Scientist: The target is peptidyl-tRNA hydrolase from Batrachochytrium dendrobatidis: MSATLDCALDSNLASRIQSNPADDPLVMYIVLRKDLAKTWPSGSMVTQACHAVTKVLAKHPTDSRVVEYLDKLETMHKVVLGIKNLGQLRKLQELMCEAAMDHEEWVELPEDTVTAIATLPYRRSVALPFFKTTRCELYKN

The starting design is a 90-residue minibinder: MSEQEKFLKALEELFSEFGINGESVMKQIERFMKGELSPAEKANLEHNLMVIRAYAVVARYMKANGEKFDADFLKEILEEYKKLNKERSY

Here is the predicted structure of the unmutated complex.
């Protein structure tokens, strides 16, 4: 293909490359343990989610994902998911680490156990396969 | 349709909904290596590669656990994606 045609094709392809979809915004995902929800008050479970989110924002204040997420406060998105127990939570964390999907965990005292994780901001397209394979569901307690 | 054809159709539908085309990604990589991408175009390439990486990791995990990474799994992902795009987040 001639250099002129190649340039024309590259230009046409670039104009046809879909920019990031407007309906795929950055989301922070929070995963709570459903086993703890059986005995902990709902307010305590909400607090665990807040701890995990706060930890992400406090530890990563200059991360471009965090900066972009916070620039759009009026459209800020979070999704809270439930996972069966600590063992499944650790499997989720292993998958995320393998894929370099960044997150923070919250350890609650005095129980000395991981109660929640929160991701840095990611689009739904990146995040969904991890939650499906670890059987996370929308948190409904 | 064969199971392979069902899988490829489901994958194409899902990635199309994400705005990802494999031929387009290869062109983005070529342009990146030539230093031709704007910051916005680099960010788009990084996102597309992250999605591909995520699905490769999950596919390996599911295979290792005797689970099917098939058309039905991809259709469930697509349905959840559309559902979450319509729901209010909390």

How does it sit?

Colleague: Mainly on its third and fourth helices. Helix 3 lays Met50, Val51, Ala54, Val58 and Tyr61 against a largely nonpolar target surface that includes Leu95, Val126, Pro129 and Phe130, while its Arg60 forms a salt bridge with the target's Glu98. Helix 4 brings Ile77, Tyr81 and Asn85 to the target's Arg124, Leu128 and Lys132, and Phe18 in helix 1 touches the target's Ser125. All the structures and outcomes we discuss are model predictions, with no experiment behind them.

Scientist: Is the interaction with the target likely to be reinforced by Lys27Trp/Glu67His?

Colleague: No, likely badly undermined. The binder's Lys27, in helix 2, has no lasting target contact, and its loop residue Glu67 only grazes the target's Arg135. The variant cannot be placed reliably, and such thin contacts don't explain why. The starting design remains the incumbent, our best so far.

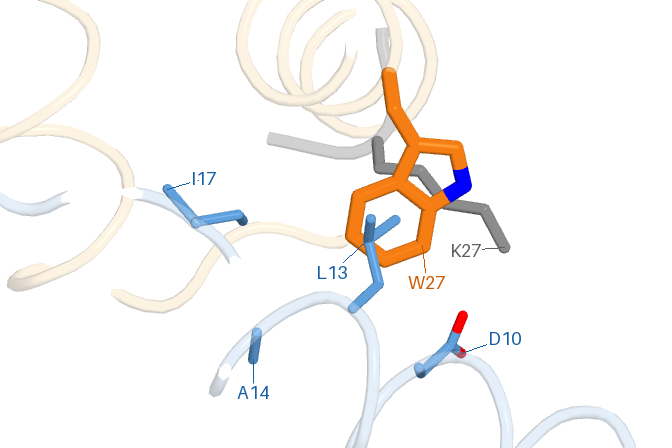
Lys27Trp laid onto the earlier pose near the target's Leu13 and Ile17, with the old side chain gray, the new one orange and target residues blue. The close-ups each come from a single predicted structure, whose polar contacts are dashed; the description keeps to bonds found in a majority of the models.

Scientist: What would you expect Met50Tyr/Tyr81Gln to do to the strength of binding, if anything?

Colleague: Probably weaken it. Met50 packs against the target's Met101, Tyr122 and Val126, and tyrosine keeps only Val126. Gln81 trades the old ring's packing on the target's Asp24, Arg124 and Leu128 for hydrogen bonds to Arg124 and the Asp23 backbone. The binder shifts, and its Ala54 leaves the target's Phe130. Lost packing may outweigh the new bonds, but neither substitution can be blamed alone.

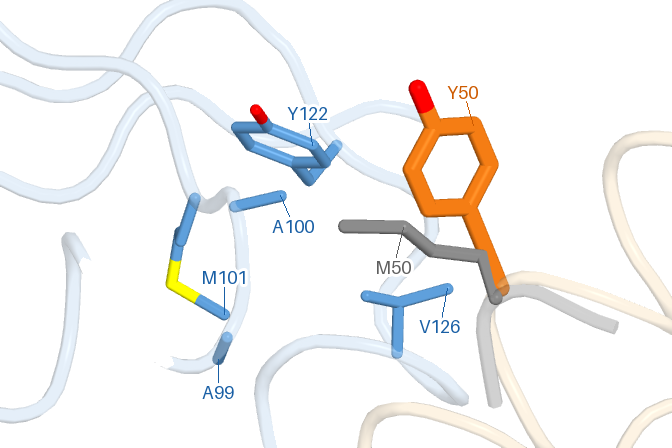
Met50Tyr beside the target's Met101, Tyr122 and Val126.

Scientist: Describe the change in predicted affinity resulting from Tyr81His.

Colleague: Predicted affinity rises. Histidine still packs on the target's Asp24 and, though it gives up Arg124 and Leu128, adds a hydrogen bond to the Asp23 backbone. A compact ring with polar nitrogens seems to suit this charged edge of the site. This variant becomes the incumbent.

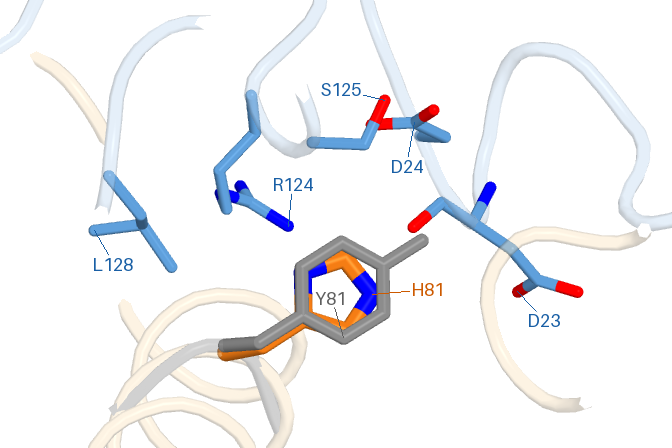
Tyr81His with the target's Asp23, Asp24 and Arg124.

Scientist: Say what His47Tyr/Met50Ile does to the interaction with the target.

Colleague: It is predicted to loosen the interaction. In helix 3, Tyr47 keeps histidine's contacts with the target's Arg123 and Ser125 and adds a hydrogen bond to Asp24. Ile50 holds the target's Val126 but loses Tyr122. The pose moves, and the binder's Val51 leaves the target's Ser125. An extra hydrogen bond is evidently no guarantee of improvement.

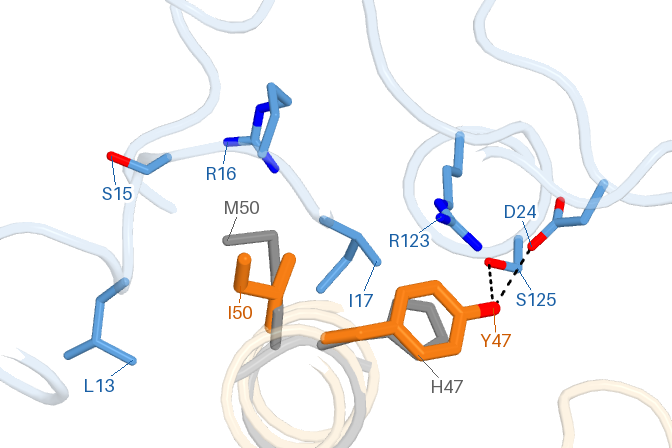
His47Tyr/Met50Ile, with the old binder laid onto the new pose, near the target's Asp24, Arg123 and Ser125.

Scientist: Can you tell me how binding shifts, if at all, with the Glu67Gln/Ile77Phe variant?

Colleague: Predicted binding shifts sharply downward, and no dependable pose emerges. The binder's Ile77 nestles against the target's Leu128, Pro129 and Lys132, where a rigid phenyl ring may not fit. Glu67 merely brushes the target, but its replacement could contribute too.

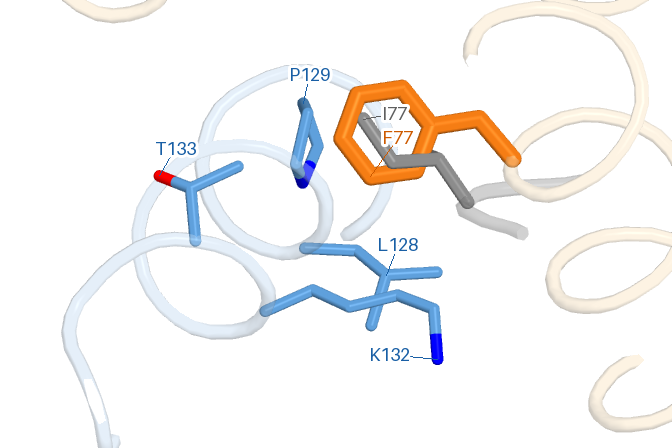
Ile77Phe against the target's Leu128, Pro129 and Lys132.

Scientist: Is binding to the target worse or better with Phe18His/Asn85Trp?

Colleague: Worse, by prediction. His18 touches the target's Ser125 as phenylalanine does. In helix 4, however, Asn85 hydrogen-bonds to the target's Arg124 and Asp23 backbone, and tryptophan swaps those bonds for packing on Pro25. The binder moves, gaining some helix 3 packing but losing His81's hydrogen bond. Disruption of this polar cluster is a plausible cause, though His18 may share the blame.

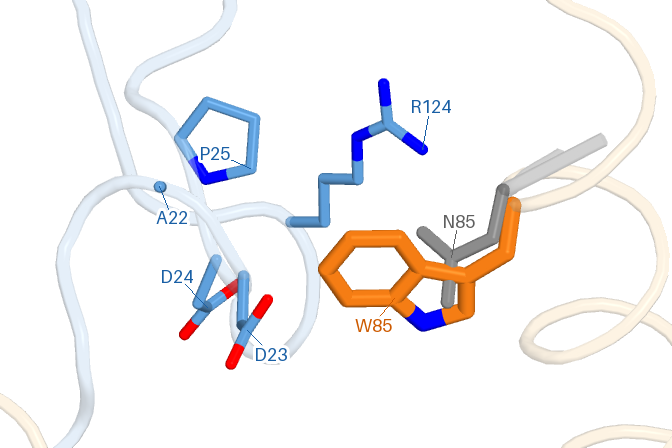
Asn85Trp near the target's Asp23, Pro25 and Arg124.

Scientist: Is the interaction likely to be reinforced by Glu80Pro?

Colleague: No, likely severely undermined. The binder's Glu80 rests on the target's Leu128, whereas proline makes no stable contact. Proline also lacks the backbone NH a helix needs, so it probably distorts helix 4. Consistent with that, the neighboring His81, Leu84 and Asn85 all lose contacts, and a new salt bridge from the binder's Glu76 to the target's Lys132 doesn't compensate.

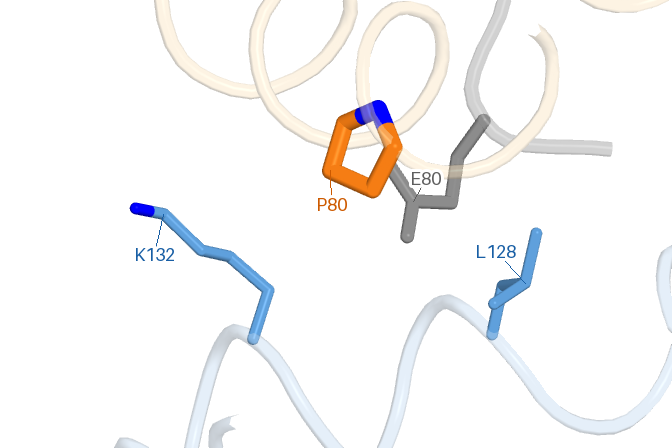
Glu80Pro beside the target's Leu128 and Lys132.

Scientist: What would you expect from Arg53Ile/Ile77Trp?

Colleague: Probably much weaker binding, with no trustworthy pose. Arg53 in helix 3 packs on the target's Ala99 and hydrogen-bonds to the Glu98 backbone, which an isoleucine side chain cannot do. Trp77 again puts an aromatic ring where isoleucine meets the target's Pro129. Crowding there would fit both variants at 77, but each includes another substitution.

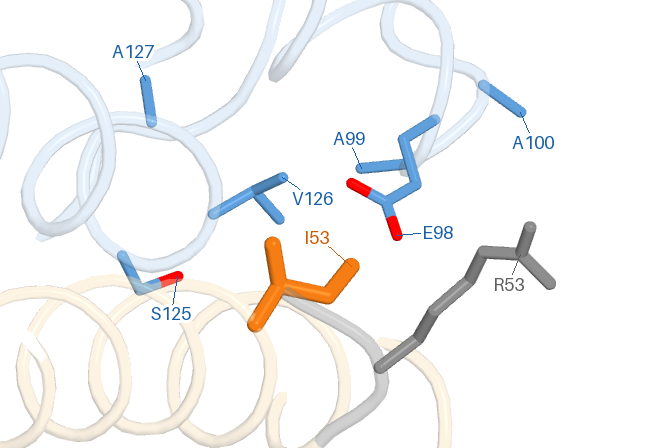
Arg53Ile laid onto the earlier pose, near the target's Glu98 and Ala99.

Scientist: Describe the change in predicted affinity with His81Trp.

Colleague: Predicted affinity falls. Tryptophan spreads over the target's Asp24, Arg124 and Ser125 but lacks histidine's hydrogen bond to the Asp23 backbone, and the binder's Asn85 stops packing on Asp23. Well-placed polar atoms appear to matter more here than surface covered. His81 stays.

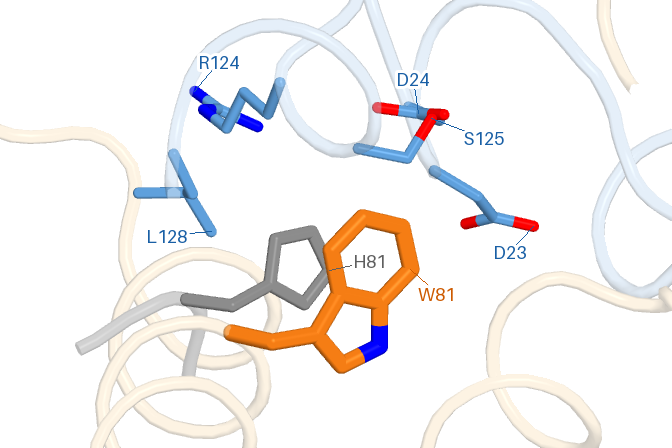
His81Trp with the target's Asp23, Asp24, Arg124 and Ser125.

Scientist: Say what Ala40Glu/Glu80Phe does to the interaction.

Colleague: In the model, it tightens the interaction. The binder's position 40, in helix 3, has no regular target contact either way. Phe80 keeps the target's Leu128 and adds Lys132, whose long hydrocarbon stem can support a ring. The pose adjusts: His81 and Asn85 release the target's Asp23, His81 hydrogen-bonds to Arg124 instead, and the binder's Lys83 reaches the target's Leu138. Phe80 is the more obvious contributor, but the two arrive together, and both enter the incumbent.

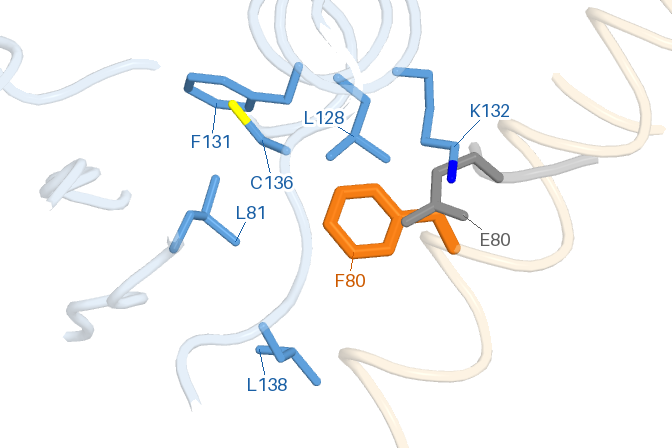
Glu80Phe near the target's Leu128, Lys132 and Leu138.

Scientist: How does binding shift, if at all, with Phe18Lys/Asn21Gln?

Colleague: It shifts steeply downward in the prediction. Phe18's packing on the target's Ser125 gives way to a lysine that just skims Asp23. The binder's loop residue 21 goes from no consistent contact to grazing the target's Gln18. New polar contacts form around the target's Arg16 to Ser19, while the binder's Arg53, Ile77 and Phe80 each lose part of their hold. Removing the ring may unsettle the wider interface, though Gln21 could play a part.

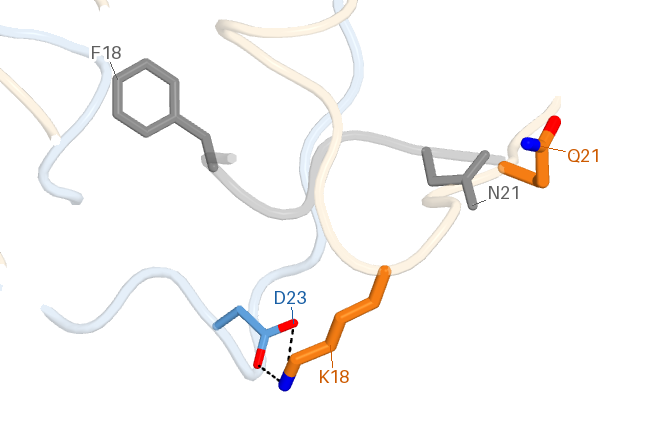
Phe18Lys/Asn21Gln, with the old binder laid onto the new pose, near the target's Asp23.

Scientist: Is binding worse or better with Val58Asn?

Colleague: Far worse, the model suggests, and it finds no convincing pose. Val58 in helix 3 packs on the target's Pro129, Phe130 and Thr133. Asparagine is similar in size, but burying its amide on that mostly nonpolar patch would probably cost it water without supplying enough hydrogen-bond partners.

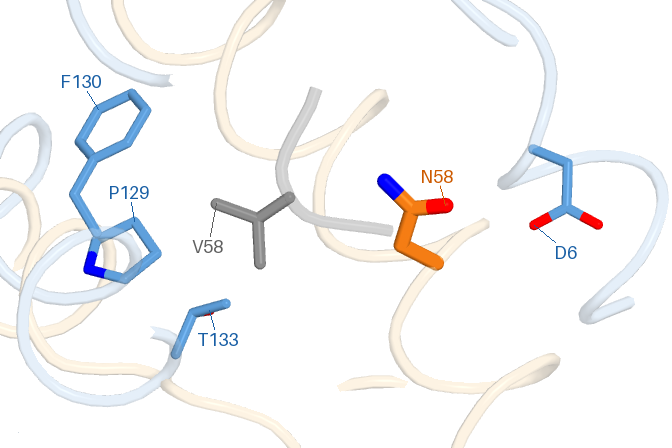
Val58Asn laid onto the earlier pose, by the target's Pro129, Phe130 and Thr133.

Scientist: Is the interaction likely to be reinforced by Met50Arg?

Colleague: No, likely left about as is. Arginine gives up methionine's packing on the target's Tyr122 and Val126 and, in a shifted pose, hydrogen-bonds to the Ala100 backbone. It also approaches the like charge of the target's Arg65. Gains and costs may cancel, and the incumbent keeps Met50.

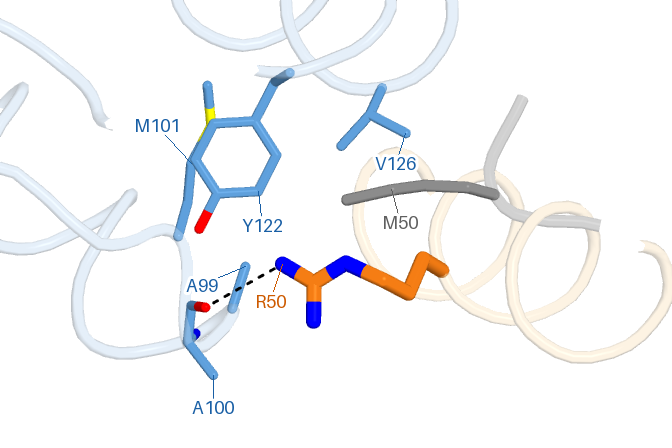
Met50Arg near the target's Ala100, Tyr122 and Val126.

Scientist: What would you expect Ser24Glu/Phe80Glu to do to binding strength?

Colleague: Probably next to nothing. The binder's position 24, in helix 2, stays clear of the target. Glu80 only brushes the target's Leu128 and loses Lys132. The binder slides, its Lys83 and Leu84 leaving the target's Leu138 while its His81 and Asn85 regain hydrogen bonds to the Asp23 backbone. Either the contacts or the substitutions might offset each other. The incumbent stands.

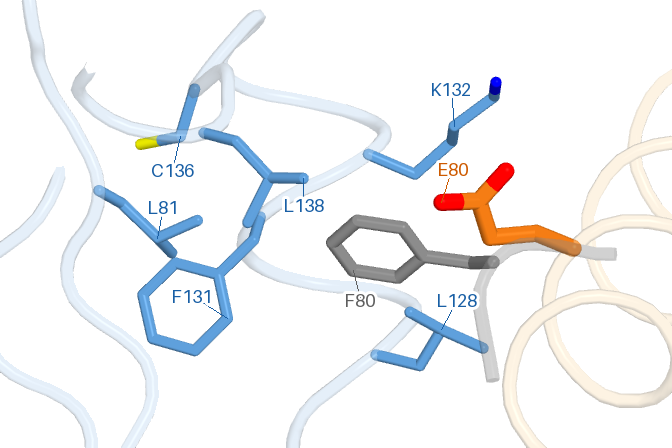
Phe80Glu near the target's Leu128, Lys132 and Leu138.

Scientist: And the change in predicted affinity from Ser24Glu alone?

Colleague: Predicted affinity rises, giving a new incumbent. Glu24 still makes no lasting target contact, so the reason is uncertain. The pose shifts, easing a like-charge approach between the binder's Arg88 and the target's Arg124, though Met50 loses the target's Tyr122. This variant differs from the previous one only at 80, which suggests phenylalanine does serve better than glutamate there.

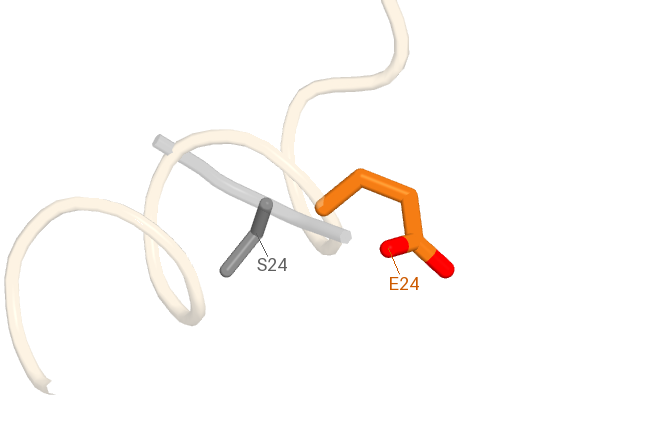
Ser24Glu, with the old binder laid onto the new pose and no target residue close enough to draw.

Scientist: Say what Glu67Pro/Leu84Tyr does to the interaction.

Colleague: It is expected to loosen it greatly, leaving the pose unresolved. Leu84 in helix 4 fits against the target's Val79, Arg124 and Leu138, where tyrosine may be too long. Glu67 hardly meets the target's Thr133, but proline could reshape the binder's loop. Either might be responsible.

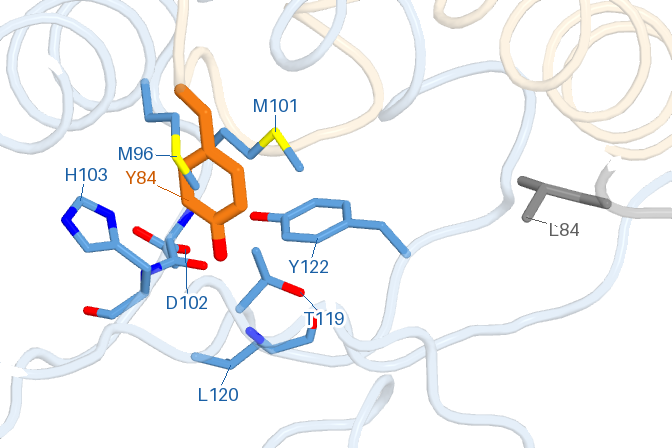
Leu84Tyr laid onto the earlier pose, with the target's Met101, Leu120 and Tyr122.

Scientist: How does binding shift with Val58Met?

Colleague: Predicted binding shifts far downward. Methionine retains valine's contacts with the target's Pro129 and Phe130 and extends to Leu95 and Thr133, so lost contacts don't explain it. Taken with Val58Asn, it suggests this spot needs a side chain that is both nonpolar and compact.

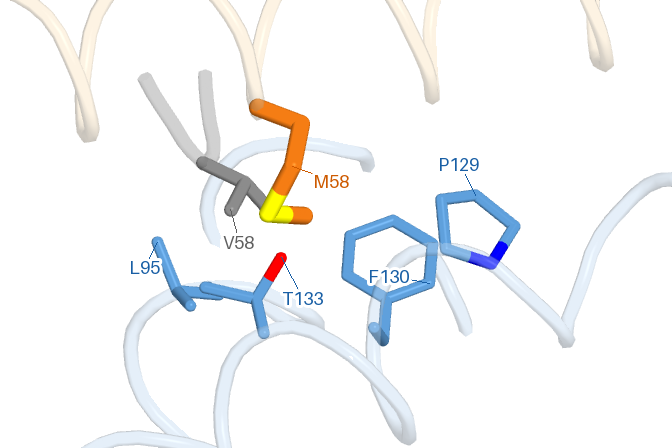
Val58Met among the target's Leu95, Pro129, Phe130 and Thr133.

Scientist: Is binding worse or better with Phe18Gln?

Colleague: Much worse, as modelled. Phe18 now packs on the target's Asp24 and Ser125, and glutamine keeps only Ser125. The binder shifts, its His81 losing packing and a hydrogen bond with the target's Arg124, and its Leu84 leaving the target's Val79. The hydrophobic ring may brace the whole pose, which would also fit the histidine and lysine variants.

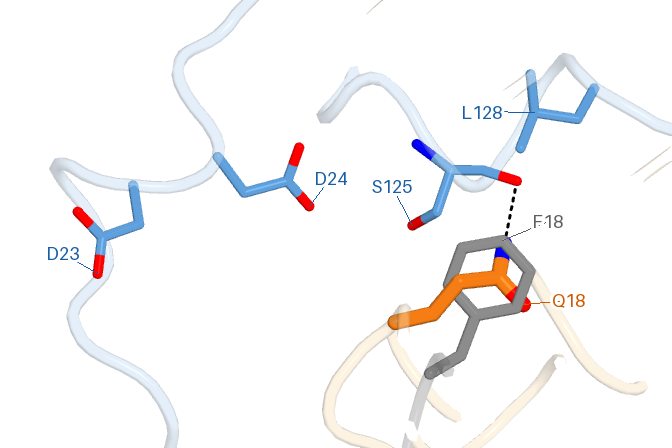
Phe18Gln beside the target's Asp24 and Ser125.

Scientist: Is the interaction likely to be reinforced by His81Ile?

Colleague: No, likely heavily undermined. His81 packs on and hydrogen-bonds to the target's Arg124, whereas isoleucine only packs on Leu128. The binder's Leu84 loses Arg124 too. A purely hydrocarbon side chain apparently cannot maintain this polar anchor.

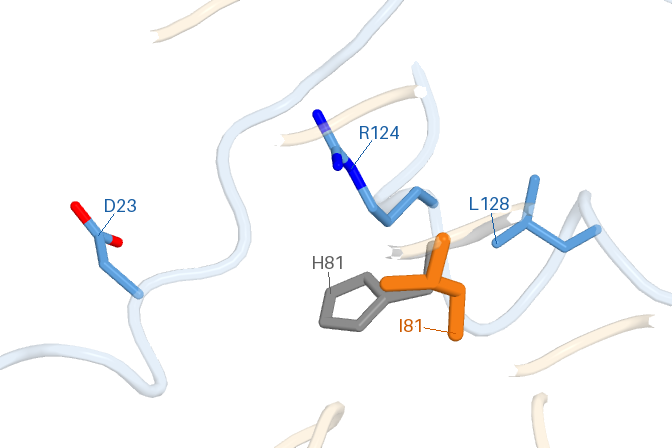
His81Ile near the target's Arg124 and Leu128.

Scientist: Which design comes out best overall?

Colleague: The one carrying Ser24Glu/Ala40Glu/Glu80Phe/Tyr81His, which has a confidently modelled interface and is predicted to bind far better than the start: MSEQEKFLKALEELFSEFGINGEEVMKQIERFMKGELSPEEKANLEHNLMVIRAYAVVARYMKANGEKFDADFLKEILEFHKKLNKERSY

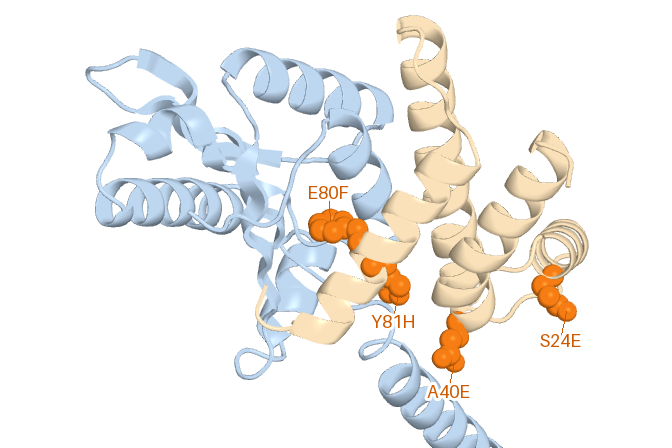
The whole final complex, target pale blue and binder pale orange, with side chains that differ from the start as orange spheres.

Scientist: So what does this target want from a binder?

Colleague: The predictions favor a closely fitted nonpolar center. That means compact valine at the binder's position 58 against the target's Pro129 and Phe130, with Val51 and Ala54 alongside, and phenylalanines at 18, over the target's Ser125, and at 80, over Leu128 and Lys132. Aliphatic Ile77 and Leu84 look worth keeping, although their aromatic replacements appear only in pairs.

At the edges they favor polar side chains: the binder's His81 and Asn85 for the target's Arg124, His47 for Ser125, and Arg53 and Arg60 around Glu98 and Ala99. Position 50 tolerates methionine or arginine, and glutamate at 24 helps without direct contact.

They argue against proline within helix 4, polar replacements at 18, a polar or longer side chain at 58, and a bulky or purely nonpolar one at 81.